Biochemist: Which surface does this nanobody cover on the Paenibacillus 2-haloalkanoic acid dehalogenase?

The target is: MLIDQAKEVVTVLRKKYKTGLITNGKTNIQYGKIDQIGMRNDFDIIIVSEEAGVKKPDPSIFEMACTALDVRSEECIYIGDHPMNDIEGAFRAGMETIWMQANQPWQDGLTAKPLHTIDQLSKLKELL

The starting nanobody is: EVQLVESGGGLVQAGGSLRLSCVASGISLSKNMMAWYRQPPGNERDWVATIFANIINEADSVKGRFTVSRDNAKNTLYLQMNSLEPEDTATYYCWDNLSQIWGQGTLVTVSS

Backbone model:
Amino acid sequence: MLIDQAKEVVTVLRKKYKTGLITNGKTNIQYGKIDQIGMRNDFDIIIVSEEAGVKKPDPSIFEMACTALDVRSEECIYIGDHPMNDIEGAFRAGMETIWMQANQPWQDGLTAKPLHTIDQLSKLKELL
Amino acid sequence: EVQLVESGGGLVQAGGSLRLSCVASGISLSKNMMAWYRQPPGNERDWVATIFANIINEADSVKGRFTVSRDNAKNTLYLQMNSLEPEDTATYYCWDNLSQIWGQGTLVTVSS
């Protein structure tokens, strides 16, 4: 269900946007998960924190993705569920953000102001 | 067609040095996020080092001993390996993040 929704959303958005995936973790584990859901080829870039040598929320991992895609950070929208690692991290790197509410509550002291807050990935097809 | 070809592997005694090369065709390496990985016998492929523009990141196990570099004129990525240890024995692969392509690998064996 969620895997099907994510793949469908990325497929639609790829028609209009360059797409990337940034994930914290060990390289073999994270690529294994991506391969299990069949999305290895659905992104223009995949960055795993181990291979990058830096992890979210450090701005440099987001900047690496922008450089690899040959875009400026202000041209990017980052979608994620972790308020600090994803949203605050991407915001500090100069991206716009969309917060996907899941099990992570918003944390005090964060400065990011997401363009949207969503509870279903399918909403991205309407917003973007 | 994009291809990556590693070379420079071989048998070396502990404390020795080797330089691995990864020659690319079909792509320019100049600013790509490129990495070296290694697969020890019977184990999973482990990250070794990454070069991205002027940024270099290295696994803790190789810091101070391995150096990654690239030569844009030769479209070649290098891994200079010094102070080799038996634990460095592995097949070494280069990898281009943008194209998601691996080389065929070159075997490094470090004897004690």
């Amino acid at each position: 269900m969620l895997i099907d929704q994510a793949k469908e959303v990325v497929t639609v958005l790829r028609k209009k946007y360059k797409t990337g995936l940034i994930t914290n973790g060990k390289t073999n584990i994270q690529y294994g998960k991506i391969d299990q859901i069949g999305m290895r080829n659905d992104f223009d870039i995949i960055i795993v924190s181990e291979e990058a040598g830096v992890k979210k929320p450090d701005p440099s991992i987001f900047e690496m993705a922008c450089t690899a895609l040959d875009v400026r950070s202000e041209e990017c929208i980052y979608i994620g569920d972790h308020p600090m690692n994803d949203i605050e991290g991407a915001f500090r790197a100069g991206m716009e953000t969309i917060w996907m509410q899941a099990n992570q509550p918003w944390q005090d002291g964060l400065t990011a102001k997401p363009l949207h807050t969503i509870d279903q990935l399918s909403k991205l097809k309407e917003l973007l | 067609e994009v291809q990556l070809v590693e070379s420079g592997g071989g048998l070396v005694q502990a404390g020795g040095s080797l330089r691995l090369s990864c020659v690319a065709s079909g792509i320019s390496l100049s600013k790509n996020m490129m990495a070296w990985y290694r697969q020890p016998p019977g184990n999973e492929r482990d990250w070794v080092a990454t070069i991205f523009a002027n940024i270099i990141n290295e696994a803790d196990s190789v810091k101070g001993r391995f150096t990654v570099s690239r030569d844009n004129a030769k479209n070649t990525l290098y891994l200079q390996m010094n102070s080799l240890e038996p634990e460095d024995t592995a097949t070494y692969y280069c990898w281009d993040n943008l194209s998601q392509i691996w080389g065929q690998g070159t075997l490094v064996t470090v004897s004690s």

Structural biologist: It covers the target's strand I45 to I47 and nearby helices and loops bearing Y31, R40, E51, M64 and T67. Numbering is sequential along each chain. All structures and binding outcomes here are computed, not measured.

Biochemist: Which is expected to bind more strongly, the start or a nanobody with F to I at position 52, N to Q at 57 and L to I at 98?

Structural biologist: The start is predicted stronger and remains the working design. Its F52 rests on target M64, T67 and A68, and N57 hydrogen-bonds to target A52's backbone. The variant cannot be placed reliably, so its contacts offer no explanation.

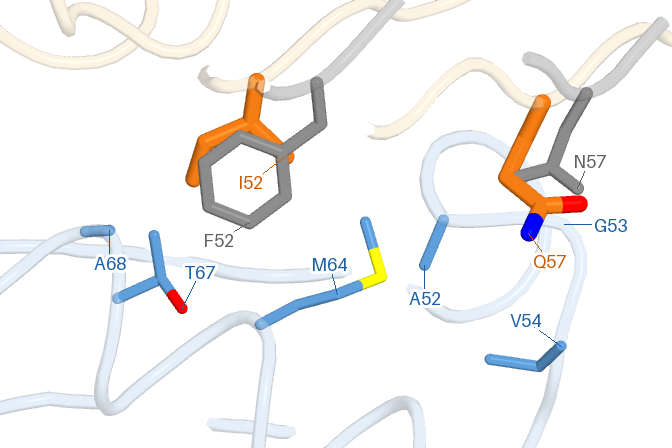
F to I at position 52 and N to Q at 57, old side chains gray and new orange, with target A52, M64 and T67 in blue. Throughout, dashed lines are the polar contacts of just the one model drawn; some don't hold up in repeat predictions, and the text doesn't count them.

Biochemist: What happens to binding with L to I at position 29, F to L at 52, A to K at 53 and I to M at 55?

Structural biologist: Predicted binding rises sharply, making this the working design. L52 keeps target M64 and T67, while two previously idle positions join in: K53 reaches target T67, and M55 target E63 and M64. I29 stays uninvolved. Flexible chains may cover this helix better, though no mutation earns the credit alone.

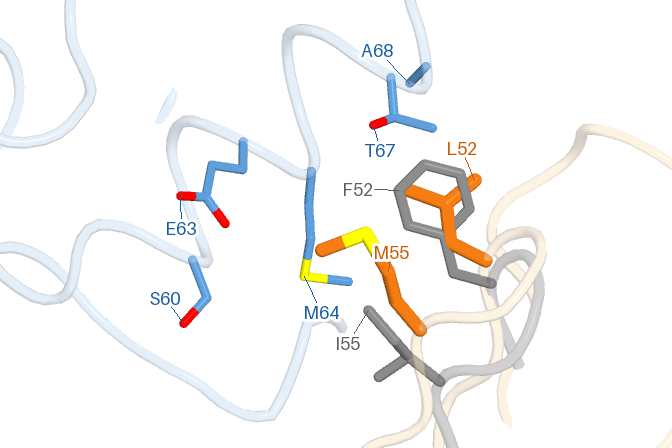
F to L at position 52 and I to M at 55, with target E63, M64 and T67.

Biochemist: Beneficial, detrimental or neutral: K to R at position 31, M to F at 33, K to G at 53 and N to D at 54?

Structural biologist: Strongly detrimental, by prediction. Glycine gives up target T67, while positions 31 and 54 remain unengaged. F33 meets the same target residues as methionine, I47, E51, A52 and M64, so the contacts explain little of the drop.

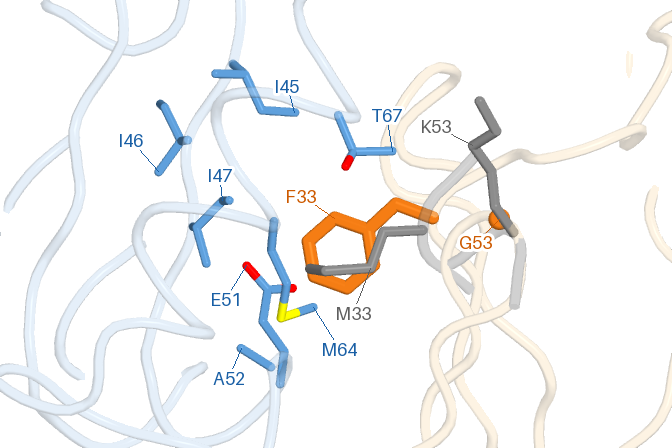
M to F at position 33 and K to G at 53, with target I47, E51 and T67.

Biochemist: Would T to A at position 50, L to A at 52, N to T at 97 and Q to K at 100 be worth keeping?

Structural biologist: No, predicted binding declines steeply, with no dependable pose. In the working design, T50 hydrogen-bonds to target E51's backbone, N97 to target Y31, E51 and I46's backbone, and Q100 to target R40. Disturbing that network is a plausible cause.

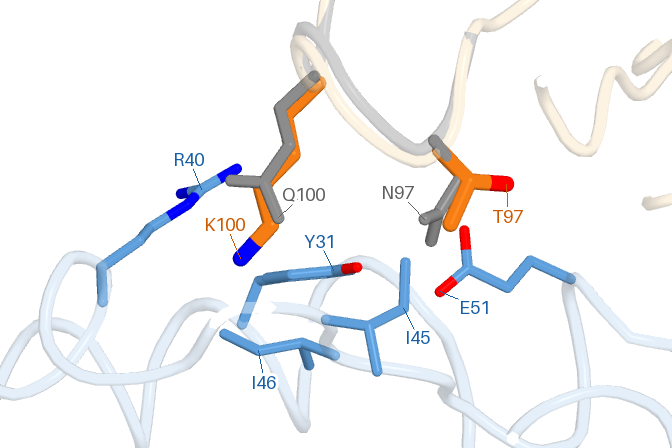
N to T at position 97 and Q to K at 100, overlaid on the earlier pose with target Y31, R40 and E51.

Biochemist: How does T to I at position 50, L to D at 52, K to Y at 53 and W to Y at 95 rank against the working design?

Structural biologist: The working design is predicted far stronger. The variant's placement is uncertain, but isoleucine lacks T50's hydrogen-bonding hydroxyl, and aspartate would put charge against the target's nonpolar M64.

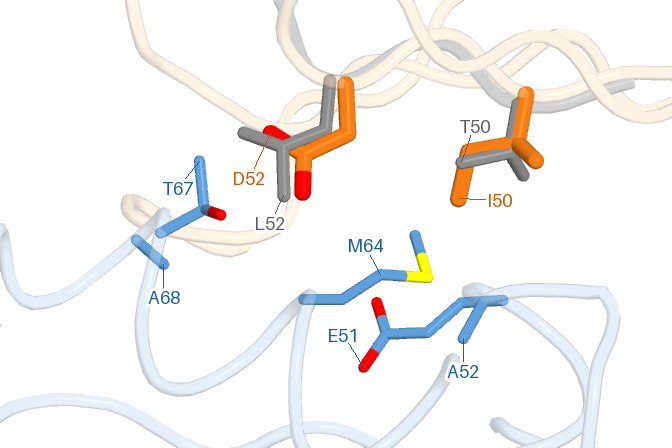
T to I at position 50 and L to D at 52, overlaid on the earlier pose with target E51 and M64.

Biochemist: How does binding respond to L to V at position 52, N to P at 57 and N to L at 97?

Structural biologist: It is expected to fall greatly. The nanobody shifts, and V52 loses target T67. P57 and L97 still touch target A52 and E51 respectively, but without the asparagines' hydrogen bonds, suggesting that packing is a poor substitute.

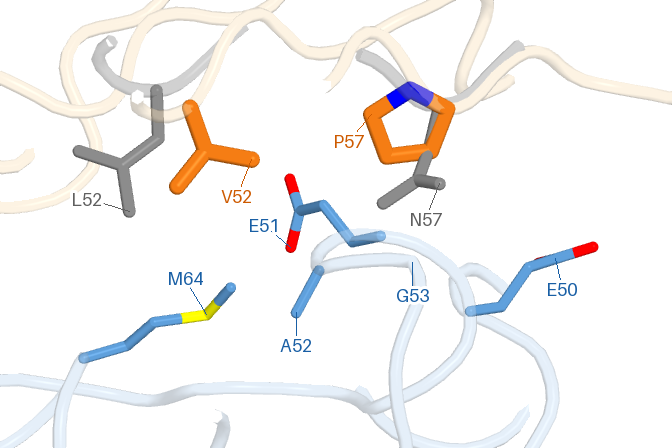
N to P at position 57 and L to V at 52, with target A52 and M64 and the old binder overlaid on the new pose.

Biochemist: Which label fits L to I at position 52, K to G at 53, N to D at 57 and N to L at 97?

Structural biologist: Heavily detrimental in the prediction, and no convincing pose emerges. Leucine cannot reproduce N97's side-chain hydrogen bonds, and glycine has no side chain to lay on target T67; either may contribute.

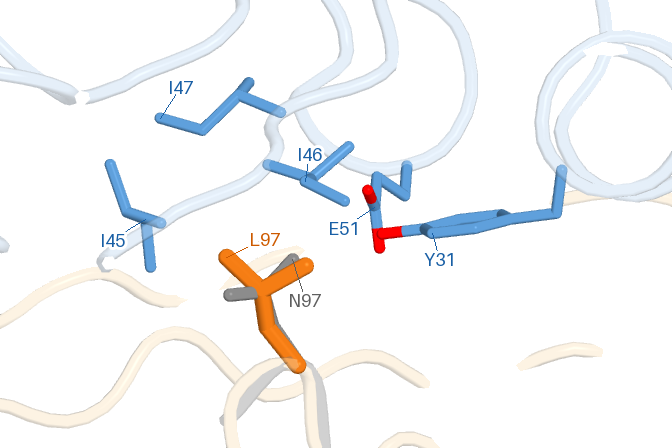
N to L at position 97, overlaid on the earlier pose with target Y31, I46 and E51.

Biochemist: Is it worth adopting T to P at position 50, L to V at 52, N to I at 57 and N to E at 97?

Structural biologist: No, modelled binding is much weaker. Without a trustworthy pose, I can only infer that proline and isoleucine forfeit hydrogen bonds to the target backbone, and that E97 repels target E51.

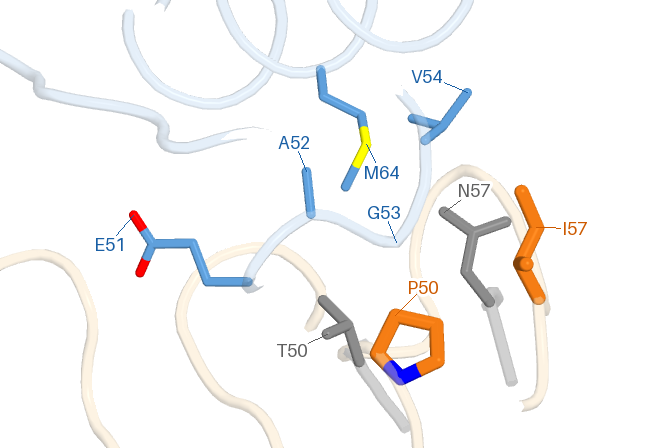
N to I at position 57 and T to P at 50, overlaid on the earlier pose with target E51 and A52.

Biochemist: Which is modelled as stronger, the working design or one with K to R at position 31, L to Q at 98 and S to N at 99?

Structural biologist: The variant is predicted stronger and becomes the working design. None of these positions had a steady partner. Now R31 forms a salt bridge with target D70, and Q98 lies against target I45 while hydrogen-bonding to target A68's backbone. N99 stays free. The new polar contacts plausibly help, although R31 made none in an earlier combination.

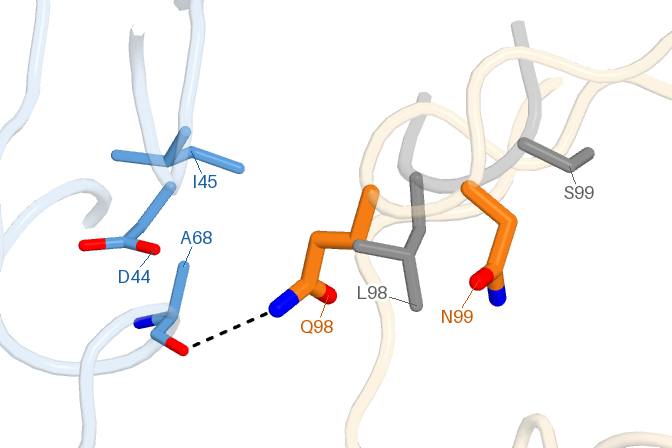
L to Q at position 98 and S to N at 99, with target D44, I45 and A68.

Biochemist: What happens with R to Q at position 31, M to F at 33, A to D at 35 and W to A at 95?

Structural biologist: Predicted binding drops sharply. The pose moves, and both the salt bridge to target D70 and W95's hydrogen bond to target E51 disappear. The binder's new D35 sits near that glutamate, probably repelling it.

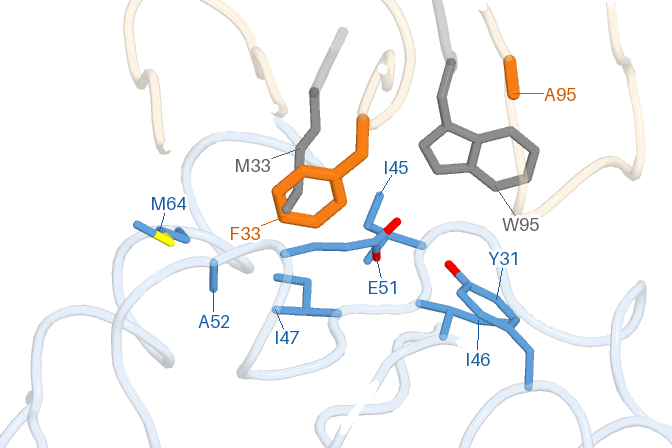
M to F at position 33 and W to A at 95, with target Y31, I47 and E51.

Biochemist: How would you label T to Y at position 50, L to Y at 52, W to H at 95 and Q to Y at 100?

Structural biologist: Very detrimental, as computed, with the pose unresolved. T50, W95 and Q100 all supply hydrogen bonds in the working design. Their replacements may miss those partners, and the tyrosines may crowd the interface.

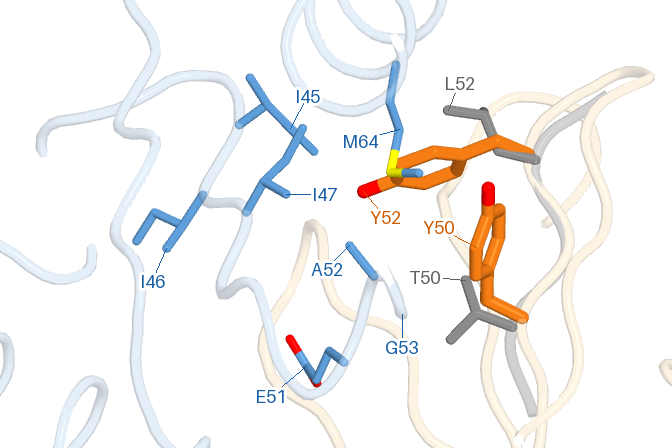
T to Y at position 50 and L to Y at 52, with target E51, A52 and M64.

Biochemist: Would you keep A to P at position 35, L to F at 52, K to Y at 53 and Q to E at 100?

Structural biologist: No, predicted binding declines greatly. E100 turns a hydrogen bond with target R40 into a salt bridge but approaches the target's like-charged D35. The other three still pack, yet binder M33 loses target I47 and M64, perhaps displaced by the added bulk.

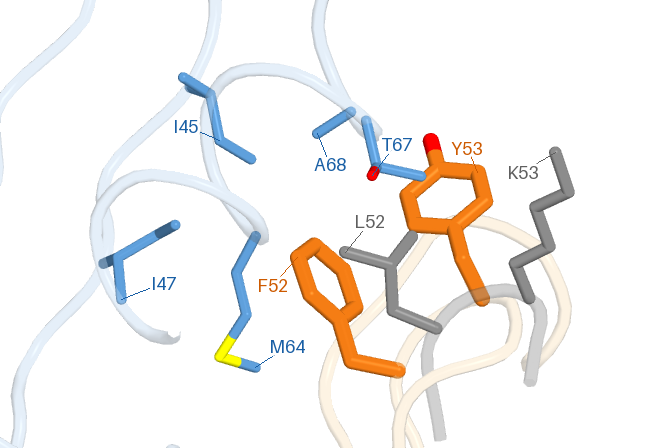
L to F at position 52 and K to Y at 53, with target M64, T67 and A68.

Biochemist: Rank T to Y at position 50, L to F at 52, N to D at 97 and Q to R at 98 against the working design.

Structural biologist: The working design is predicted to bind far more strongly. The variant has no reliable pose. Aspartate resembles N97 in shape, but lacks its hydrogen-bond donor and would presumably repel target E51.

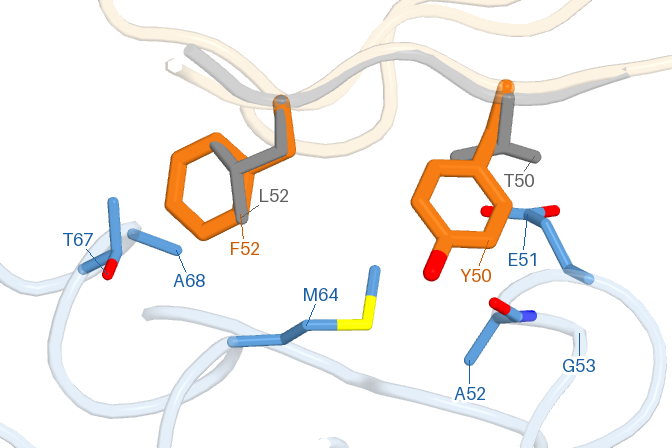
T to Y at position 50 and L to F at 52, overlaid on the earlier pose with target E51 and M64.

Biochemist: Where does binding go with R to K at position 31, A to Y at 35 and N to Y at 57?

Structural biologist: Far down, by prediction. K31 preserves the salt bridge to target D70, so suspicion falls on the tyrosines. Y57 reaches target M64 but sacrifices the hydrogen bond to target A52. Y35 touches target E51, as alanine did, and may crowd binder M33, which loses that contact.

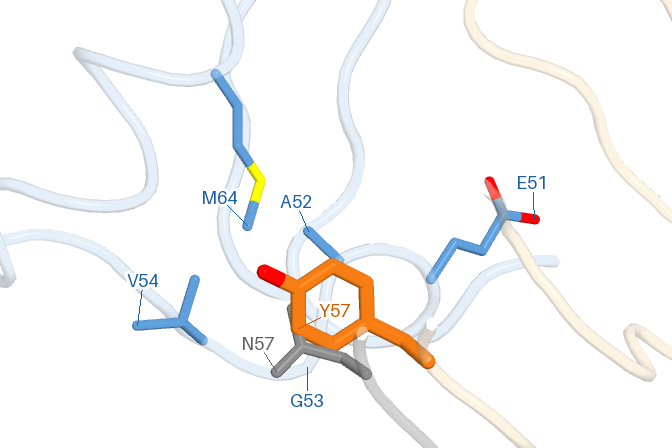
N to Y at position 57, with target A52, G53 and M64.

Biochemist: Choose a label for A to V at position 35, K to Y at 53, M to S at 55 and N to R at 57.

Structural biologist: Predicted to be severely detrimental. Y53 retains target T67, but V35 leaves target E51, S55 loses methionine's packing on target M64 and T67, and R57 lacks the backbone hydrogen bond. These losses probably add up.

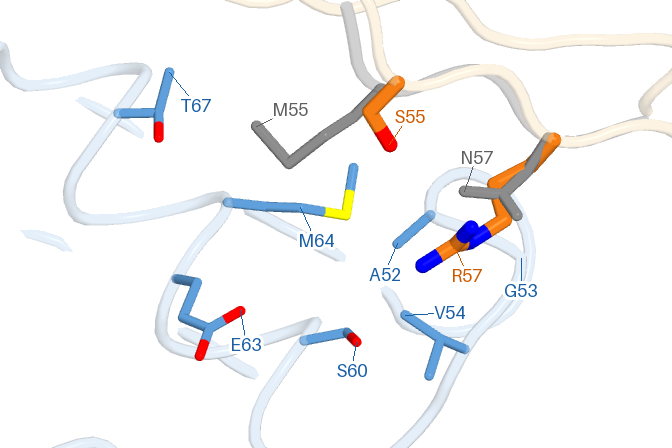
N to R at position 57 and M to S at 55, with target A52, M64 and T67.

Biochemist: Are L to A at position 52, K to D at 53 and N to V at 97 worth adopting?

Structural biologist: No, expected binding is much poorer. Alanine keeps target M64 but loses T67 and A68, although binder D53 still touches T67. V97 meets target E51 without asparagine's hydrogen bonds, likely a poor match for a charged neighbour.

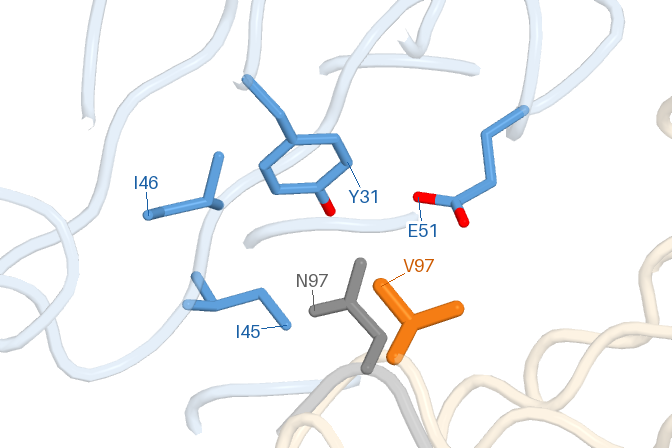
N to V at position 97, with target Y31, I46 and E51.

Biochemist: Which is predicted to bind better, the working design or one with R to K at position 31, L to F at 52, N to D at 97 and Q to G at 98?

Structural biologist: The working design, by a wide predicted margin. The variant's position is unsettled, but D97 would again bring negative charge toward target E51, and glycine removes the side chain lying between target I45 and A68.

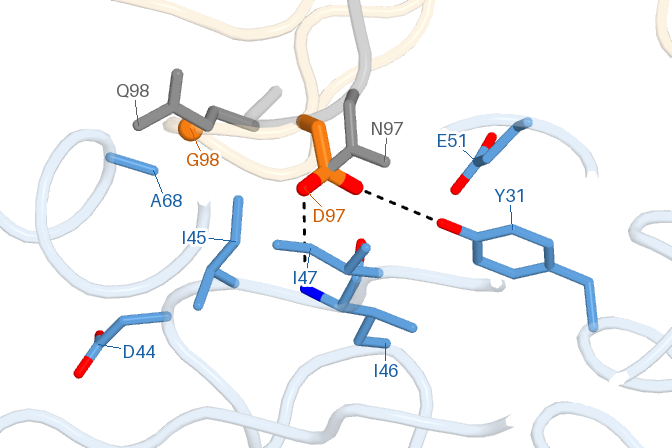
N to D at position 97 and Q to G at 98, with target I45, E51 and A68.

Biochemist: Which design is best overall?

Structural biologist: The one carrying I29, R31, L52, K53, M55, Q98 and N99. It has a confidently modelled interface and far better predicted binding than the start.

Its sequence is: EVQLVESGGGLVQAGGSLRLSCVASGISISRNMMAWYRQPPGNERDWVATILKNMINEADSVKGRFTVSRDNAKNTLYLQMNSLEPEDTATYYCWDNQNQIWGQGTLVTVSS

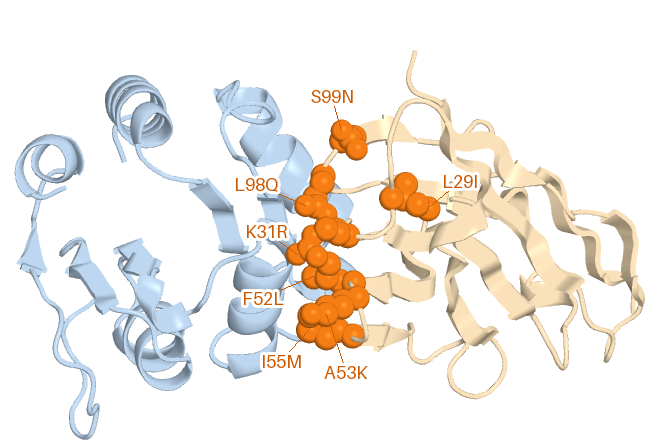
The final complex, target pale blue and binder pale orange, with side chains that differ from the start as orange spheres.

Biochemist: What does this target want from a binder?

Structural biologist: The predictions favor uncharged hydrogen-bond donors around target E51. Binder Y37, W95 and N97 engage its side chain, and W47 and T50 its backbone, with flexible M33 and small A35 packed alongside. Amides suit the nearby polar groups: N57 for target A52's backbone, N97 for target Y31 and I46's backbone, and Q100 for target Y31 and R40.

Along the target's M64 and T67 helix, they favor the aliphatic chains of L52, K53 and M55, supported by Q98 at target A68 and a positive residue at position 31 facing target D70.

They disfavor combinations that put acids near target E51, add bulky rings at binder positions 35 or 50, shrink 52 or 55, or replace N57 or N97. Because the mutations come in groups, each single-position preference remains an inference.